A minibinder for a Coriobacteriales phosphoglycerate mutase

The surface this binder covers on phosphoglycerate mutase from Coriobacteriales is made of helices, nearby loops and a bit of strand, with nonpolar side chains set among polar and charged ones. The binder is a helical protein of 92 residues. All structures here are predicted, and every binding outcome is computed from them rather than measured.

Target sequence: MTKHLYLMRHAVTVFNERKKIQGWCDSPLSPYGEAQAKRVADMLDERGIQFDHAYCSTSSRTAQTLMLATRNNLPFERLDELREYGFGLLEGESTRLAPPVPFGAALVQYGGESTYQVTRRMVTALTRIMDKPDHQNVLAVSHGSSSLAFYDAFLANSKIKLALPDGSDKAAIAMPGNASIIHYSYEDGQFSAQEVLEPDFSDLDELHLNEKTIHPRWLYEHL

Starting binder: SDDDDEQDGGLTPEEAAAKMDRLLQRMIKAHGEGDERKALNLFVMAAILFKKNPSLDAEEVVERAKEIAEKRGVDAAFLLEVFAELLEDAQQ

Co-folded model of the target and the binder:
């Protein structure tokens, strides 16, 4: 009767490292991001968590994350409905231009998606997935803001409270980062957030892109 | 018990309509107050109630929500357009 959804935020990408808005536009996982996803695979093994079905968005960064987190041992489907918010004309711009979460309708003026549109497609898709027979333990790899919208849709059912970026609720769990998983129980159309699963990544800091790797002037000059 | 504690399925048509009306009131109020997280939760709760109660008609539910928004002076046109689409999804 009770089923389980593991909703994972994709690992760090080049655009995350470069602080560029990344909605429907895409970039590859960074070296740090690849290491994160492999660490998630280790955590899943250590916890004895196995999936019977897997899904990701149609953005390559979620498929890359899924393949690494499952050691490429699990078939999966790609769904447009699991994409990040479309940011419209803000795609690729500096993250400093992004409005604060929750976005509401703020992106619509740029041709992006409202929070209601993203919530609609995320809830519809994940409910359809979890209602399928033989779907007892499901992995879905999605994005940061889309996962927050989904969490908010079932806020009243949640066993955990995720903090908003403004820090207004001191008892809340900090917003889960890249490569984190929110575990939901599912029953009869209702999702209930149970816990956040997030490995310790602190020993991976040297893999982050720095000014030299972000601005590879030396490579251009030596080609 | 209070309205939030009622079962979503197995309601009579009258009970389902009354519960839907209460959810719509709360949704429009939360949206008008700028409480987006609460509005989003109620938005989905209303769709779940709709899916579990075939006696509810999508056009009537949306029309009622528009009436509530007008009476409260809340600009909900975009929210209700997406809500109508969510109810269509729930019928499939």

Each step makes one or more replacements in the parent sequence, meaning the best design so far, and is judged against it.

Step 1. What does E6L do in the binder's first helix? Result: The variant is predicted to bind more tightly. Binder E6 has no steady partner, whereas leucine rests against target A156. A nonpolar side chain probably suits the alanine's methyl group better than a carboxylate does. E6L is carried forward.

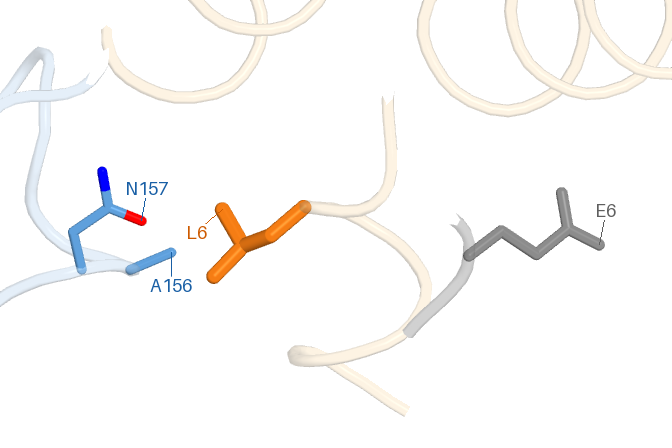
E6L near target A156 and N157, with the old binder laid onto the new pose, the old side chain gray, the new one orange and target residues blue. Dashes in these pictures mark polar contacts in a single prediction; some don't hold up in repeat predictions, and the text doesn't count them.

Step 2. How does L40V, in helix 3, fare? Result: It outperforms the parent sequence in silico and is kept. Leucine contacts target T115, Y116 and T119; valine gives up T115 and adds D152 and A153. Binder R37 also gains contact with target L155, and binder F78 with target V108. The shorter side chain may let the surfaces settle closer together.

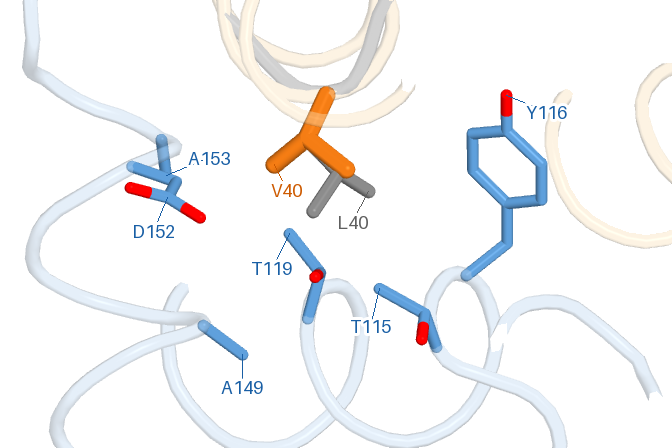
L40V among target T115, Y116, T119, A149, D152 and A153.

Step 3. What happens when the same position takes a lysine, V40K? Result: Predicted binding is far weaker, so valine stays. Where valine fits among target Y116, T119, D152 and A153, the lysine variant cannot be placed reliably at all. A long, charged side chain is probably hard to bury here, even with an aspartate nearby.

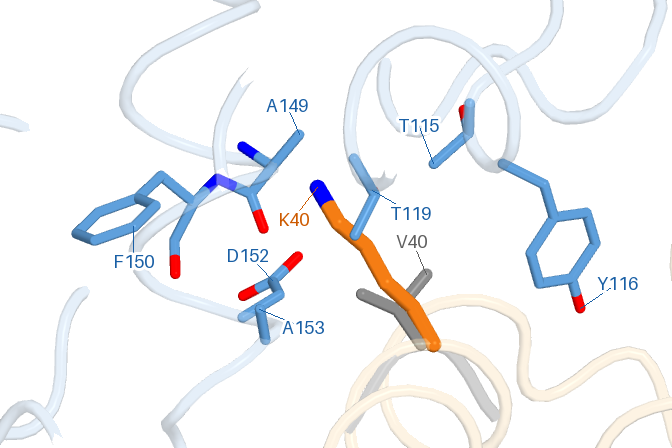
V40K laid onto the parent's pose, near target Y116, T119, D152 and A153.

Step 4. What comes of pairing V44F in helix 3 with L86G in helix 5? Result: The pair underperforms badly in silico and is dropped. At binder position 44, phenylalanine keeps target V123 and A153 but trades F154 for T119 and R120. Glycine retains little of leucine's contact with target R120, and binder H31 and F43 lose packing against target Y116 and T119, respectively. Crowding, lost packing or a helix loosened by glycine could each contribute.

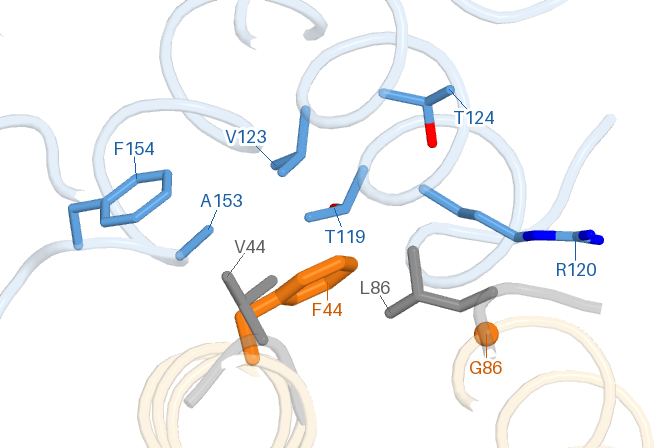
V44F and L86G with target T119, R120, V123, A153 and F154.

Step 5. How does helix 2 respond to H31M? Result: The variant is predicted to bind much more weakly, and histidine is retained. Binder H31 both lies against target Y116 and hydrogen bonds to it; with methionine, no dependable complex emerges. Methionine is flexible and a poor hydrogen-bond partner, which suggests that the tyrosine is better served by a polar ring.

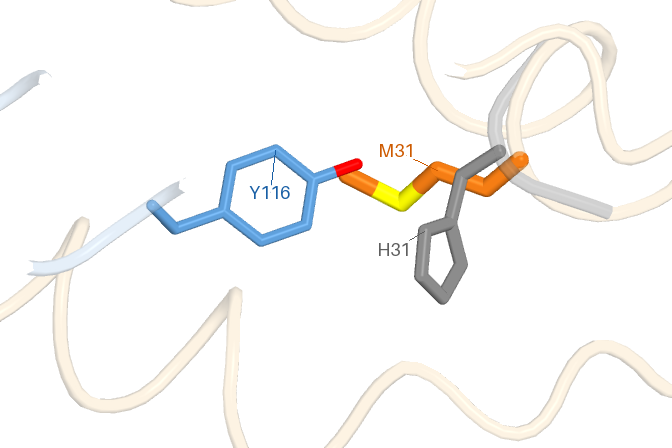
H31M laid onto the parent's pose, beside target Y116.

Step 6. What is the effect of F43E in helix 3? Result: It is computed to be strongly unfavorable and is discarded. Binder F43 covers target Y116 and T119, while the glutamate variant's placement is uncertain. The likely cost is exchanging a broad aromatic surface for a charge that prefers water.

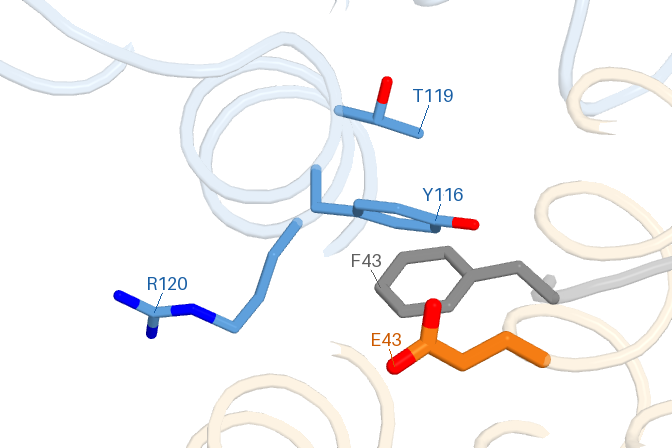
F43E with target Y116, T119 and R120.

Step 7. Does E36Y, earlier in that helix, make a difference? Result: Predicted binding is about the same, and the parent sequence stands. Binder E36 touches target P102 and T115 and hydrogen bonds to T115 and the G104 backbone. Tyrosine lies against target P102 and G104 without those bonds, so they appear dispensable. Binder N41 also loses its hydrogen bond to the backbone of target A156.

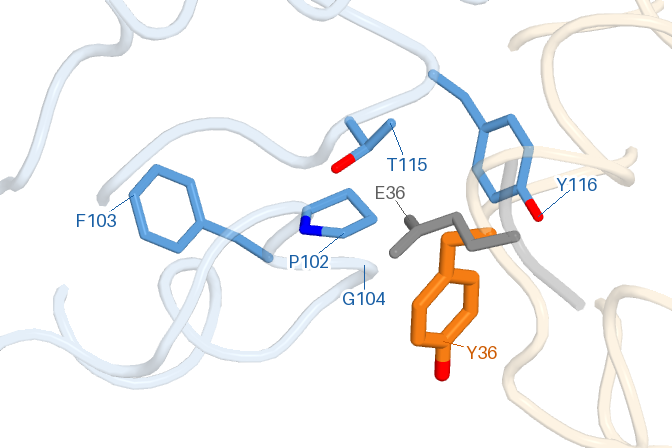
E36Y near target P102, G104 and T115.

Step 8. How does the isomer swap L6I in helix 1 compare? Result: The two are roughly level in silico, so leucine remains. In this parent, binder L6 only grazes target A156 and N157, and isoleucine makes no lasting contact. The gain in step 1 may therefore owe more to removing glutamate than to any particular packing.

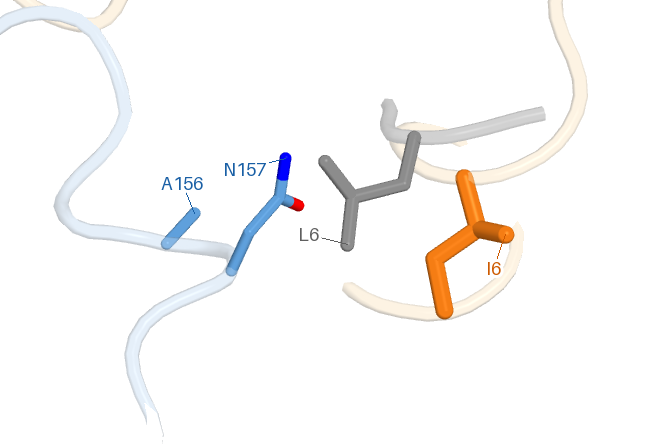
L6I near target A156 and N157.

Step 9. What does I48S bring to helix 3? Result: The variant is predicted to bind more weakly and is set aside. Isoleucine sits against target F154 and Q190. Serine hydrogen bonds to Q190 but loses that packing, and the bond from binder N41 to target A156 disappears. The new polar contact apparently cannot repay the loss of nonpolar cover on the phenylalanine.

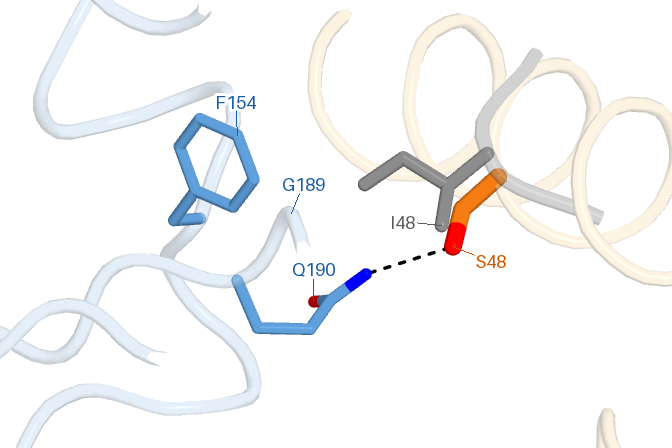
I48S with target F154, G189 and Q190.

Step 10. And K52L, one turn further along? Result: This replacement is computed to be unfavorable, so lysine stays. Binder K52 forms a salt bridge with target D188 and a hydrogen bond to its backbone. Leucine can do neither and finds no steady partner, which plausibly explains the decline. Contacts from binder R37 to target L155 and binder N41 to target A156 also lapse.

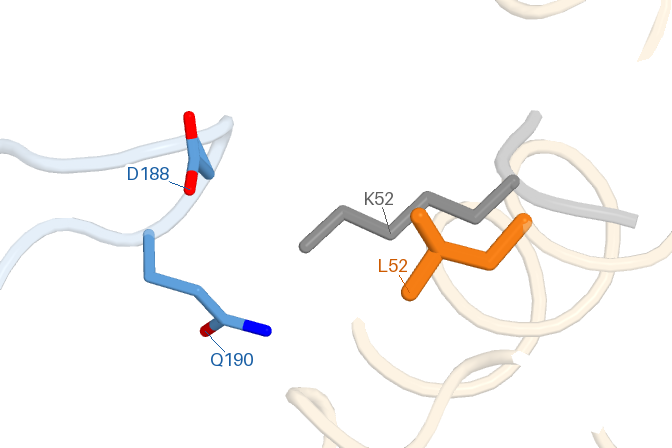
K52L near target D188 and Q190.

Step 11. What follows from E36A in helix 3? Result: It is computed to be about neutral and is not adopted. Of glutamate's partners, alanine keeps only target P102, and binder V40 loses contact with target Y116. Together with step 7, this suggests that position 36 accepts large or small side chains without needing its hydrogen bonds.

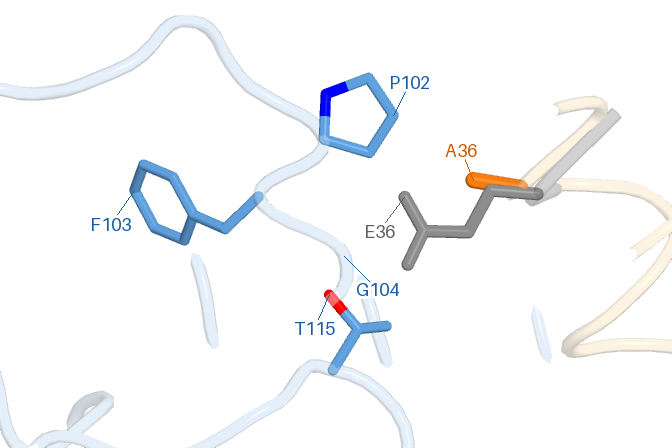
E36A with target P102, F103, G104 and T115.

Step 12. How do R37G and I48V, both in helix 3, fare together? Result: Predicted binding is far weaker, and neither is kept. Binder R37 forms a salt bridge with target D152, lies along L155 and L164, and hydrogen bonds to the L162 backbone; glycine merely brushes target P102 and D152. Valine at binder position 48 loses target F154 and scarcely reaches G189 and Q190. Both replacements remove contacts, so the cost cannot be assigned to either alone.

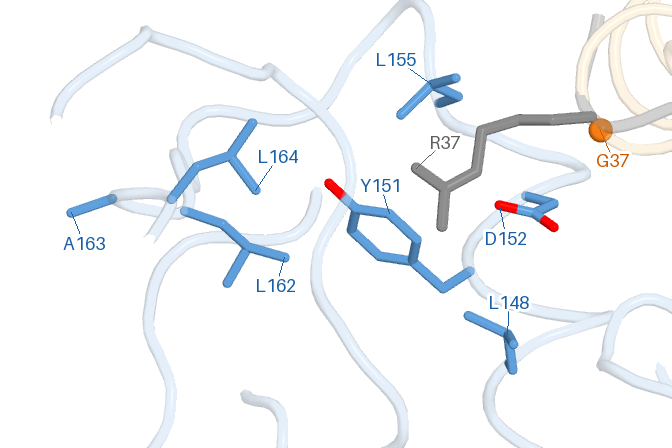
R37G near target D152, L155, L162 and L164.

Step 13. What does V82R do in helix 5? Result: It underperforms in silico by a wide margin, leaving the parent sequence unchanged. Binder V82 nestles against target Y116, Q117 and R120, but the arginine variant has no convincing bound arrangement. Added bulk and a positive charge beside target R120 are both likely problems.

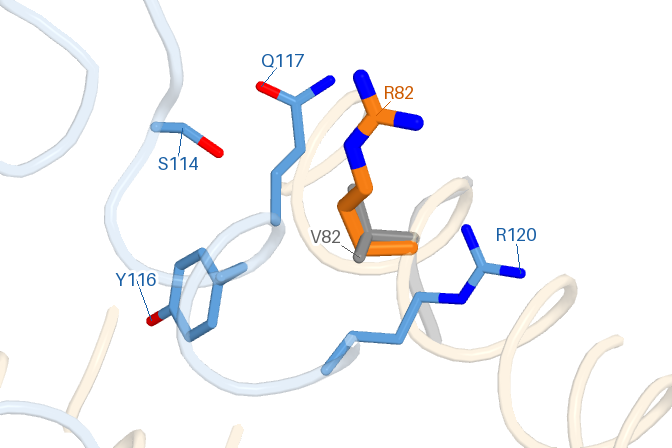
V82R laid onto the parent's pose, near target S114, Y116, Q117 and R120.

Step 14. What about D8L, in a loop, combined with F78H in helix 5? Result: Predicted binding is stronger, and both are carried forward. Binder D8 hydrogen bonds to target Q190, which leucine only skims. Binder F78 contacts target V108, S114 and Q117; histidine lets go of V108 but adds a hydrogen bond to S114. A polar ring may suit the serine and glutamine better, although neither replacement is tested alone.

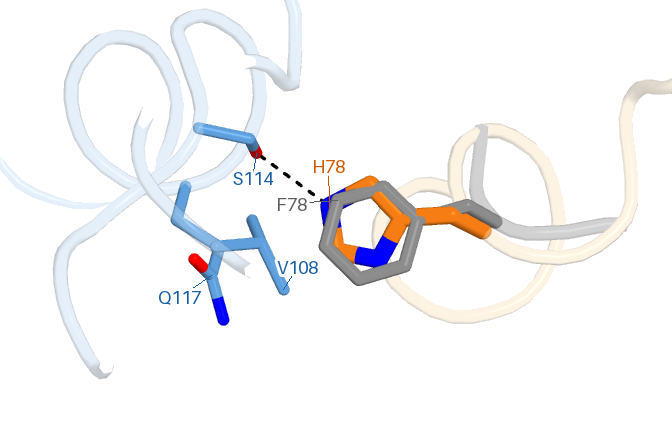
F78H with target V108, S114 and Q117.

Step 15. What happens when L79V accompanies V82R in helix 5? Result: The pair is computed to be highly unfavorable and is dropped. Binder L79 and V82 both press on target Y116 in the parent, whereas the variant cannot be positioned with confidence. V82R alone behaves similarly in step 13 and could account for this, leaving the effect of L79V unknown.

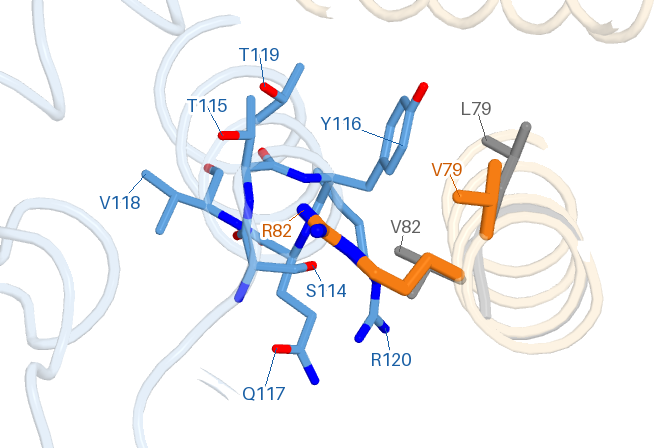
V82R and L79V laid onto the parent's pose, near target Y116, Q117 and R120.

Step 16. How does L86I, later in helix 5, compare? Result: The variant is predicted to bind more weakly, so leucine stays. Both side chains contact target R120. Binder E36 shifts from target G104 and T115 to a hydrogen bond with Y116, but position 36 is tolerant in other steps, so the contacts do not clearly explain the decline.

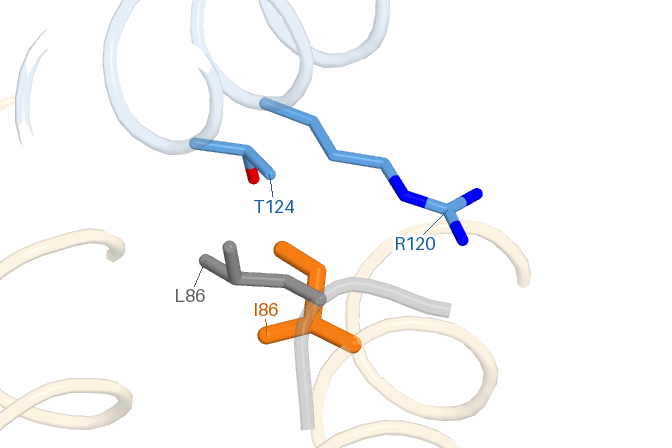
L86I beside target R120 and T124.

Step 17. Does the charge reversal K71E in helix 4 matter? Result: Predicted binding is essentially unchanged, and the replacement is not kept. Neither lysine nor glutamate has a steady target partner, so the charge is probably too distant to have much influence.

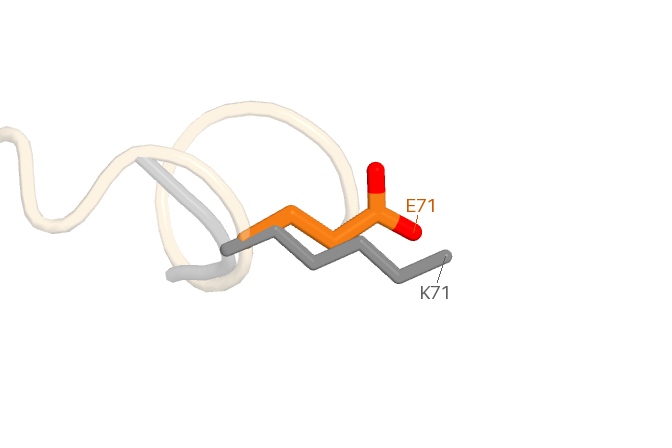
K71E, with no target residue close enough to be drawn.

Step 18. What is the effect of L86Q in helix 5? Result: It underperforms the parent sequence in silico, and leucine is retained. Glutamine still lies against target R120, but binder F43 loses contact with target T119. Since isoleucine also falls short, leucine's shape may matter along with its nonpolar character.

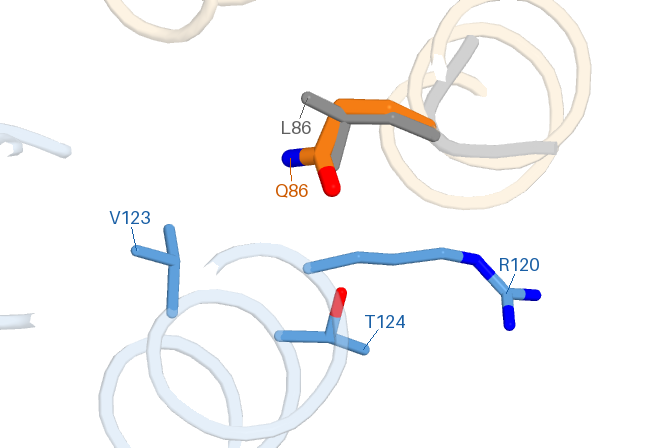
L86Q with target R120, V123 and T124.

The best design of the series carries E6L, D8L, L40V and F78H, and is predicted to bind far more tightly than the starting binder, with a confidently modelled interface.

Final binder: SDDDDLQLGGLTPEEAAAKMDRLLQRMIKAHGEGDERKAVNLFVMAAILFKKNPSLDAEEVVERAKEIAEKRGVDAAHLLEVFAELLEDAQQ

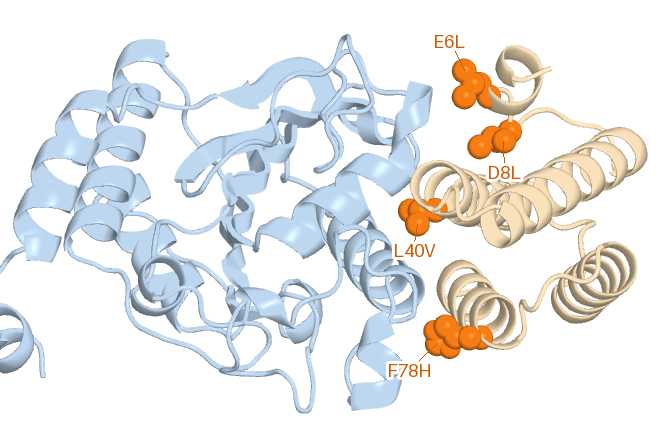
The whole final complex, with the target pale blue, the binder pale orange and side chains that differ from the start as orange spheres.

What does this target want from a binder? The predictions favor a closely fitted nonpolar core on binder helices 3 and 5. That means a compact valine at 40 against target T119, D152 and A153, an aromatic ring at 43 against target Y116, and isoleucine at 48 against target F154. Valine at 82 and leucine at 86 suit the surface around target R120. Binder V44 and L79 also belong to this core, though neither is varied alone.

Around the core, the predictions favor matched polar groups: histidine at 31 for target Y116 and lysine at 52 for target D188. Arginine at 37 for target D152 and histidine at 78 for target S114 have support only from paired replacements. Binder E85 and D89 form modelled salt bridges with target R120 but are untested. At the edge, position 6 does better with leucine or isoleucine than with glutamate, while 36 and 71 tolerate the replacements tried.

The predictions argue against charged side chains at 40, 43 and 82, against stripping the polar groups from 31 and 52, and against trading the nonpolar packing at 48 for a hydrogen bond.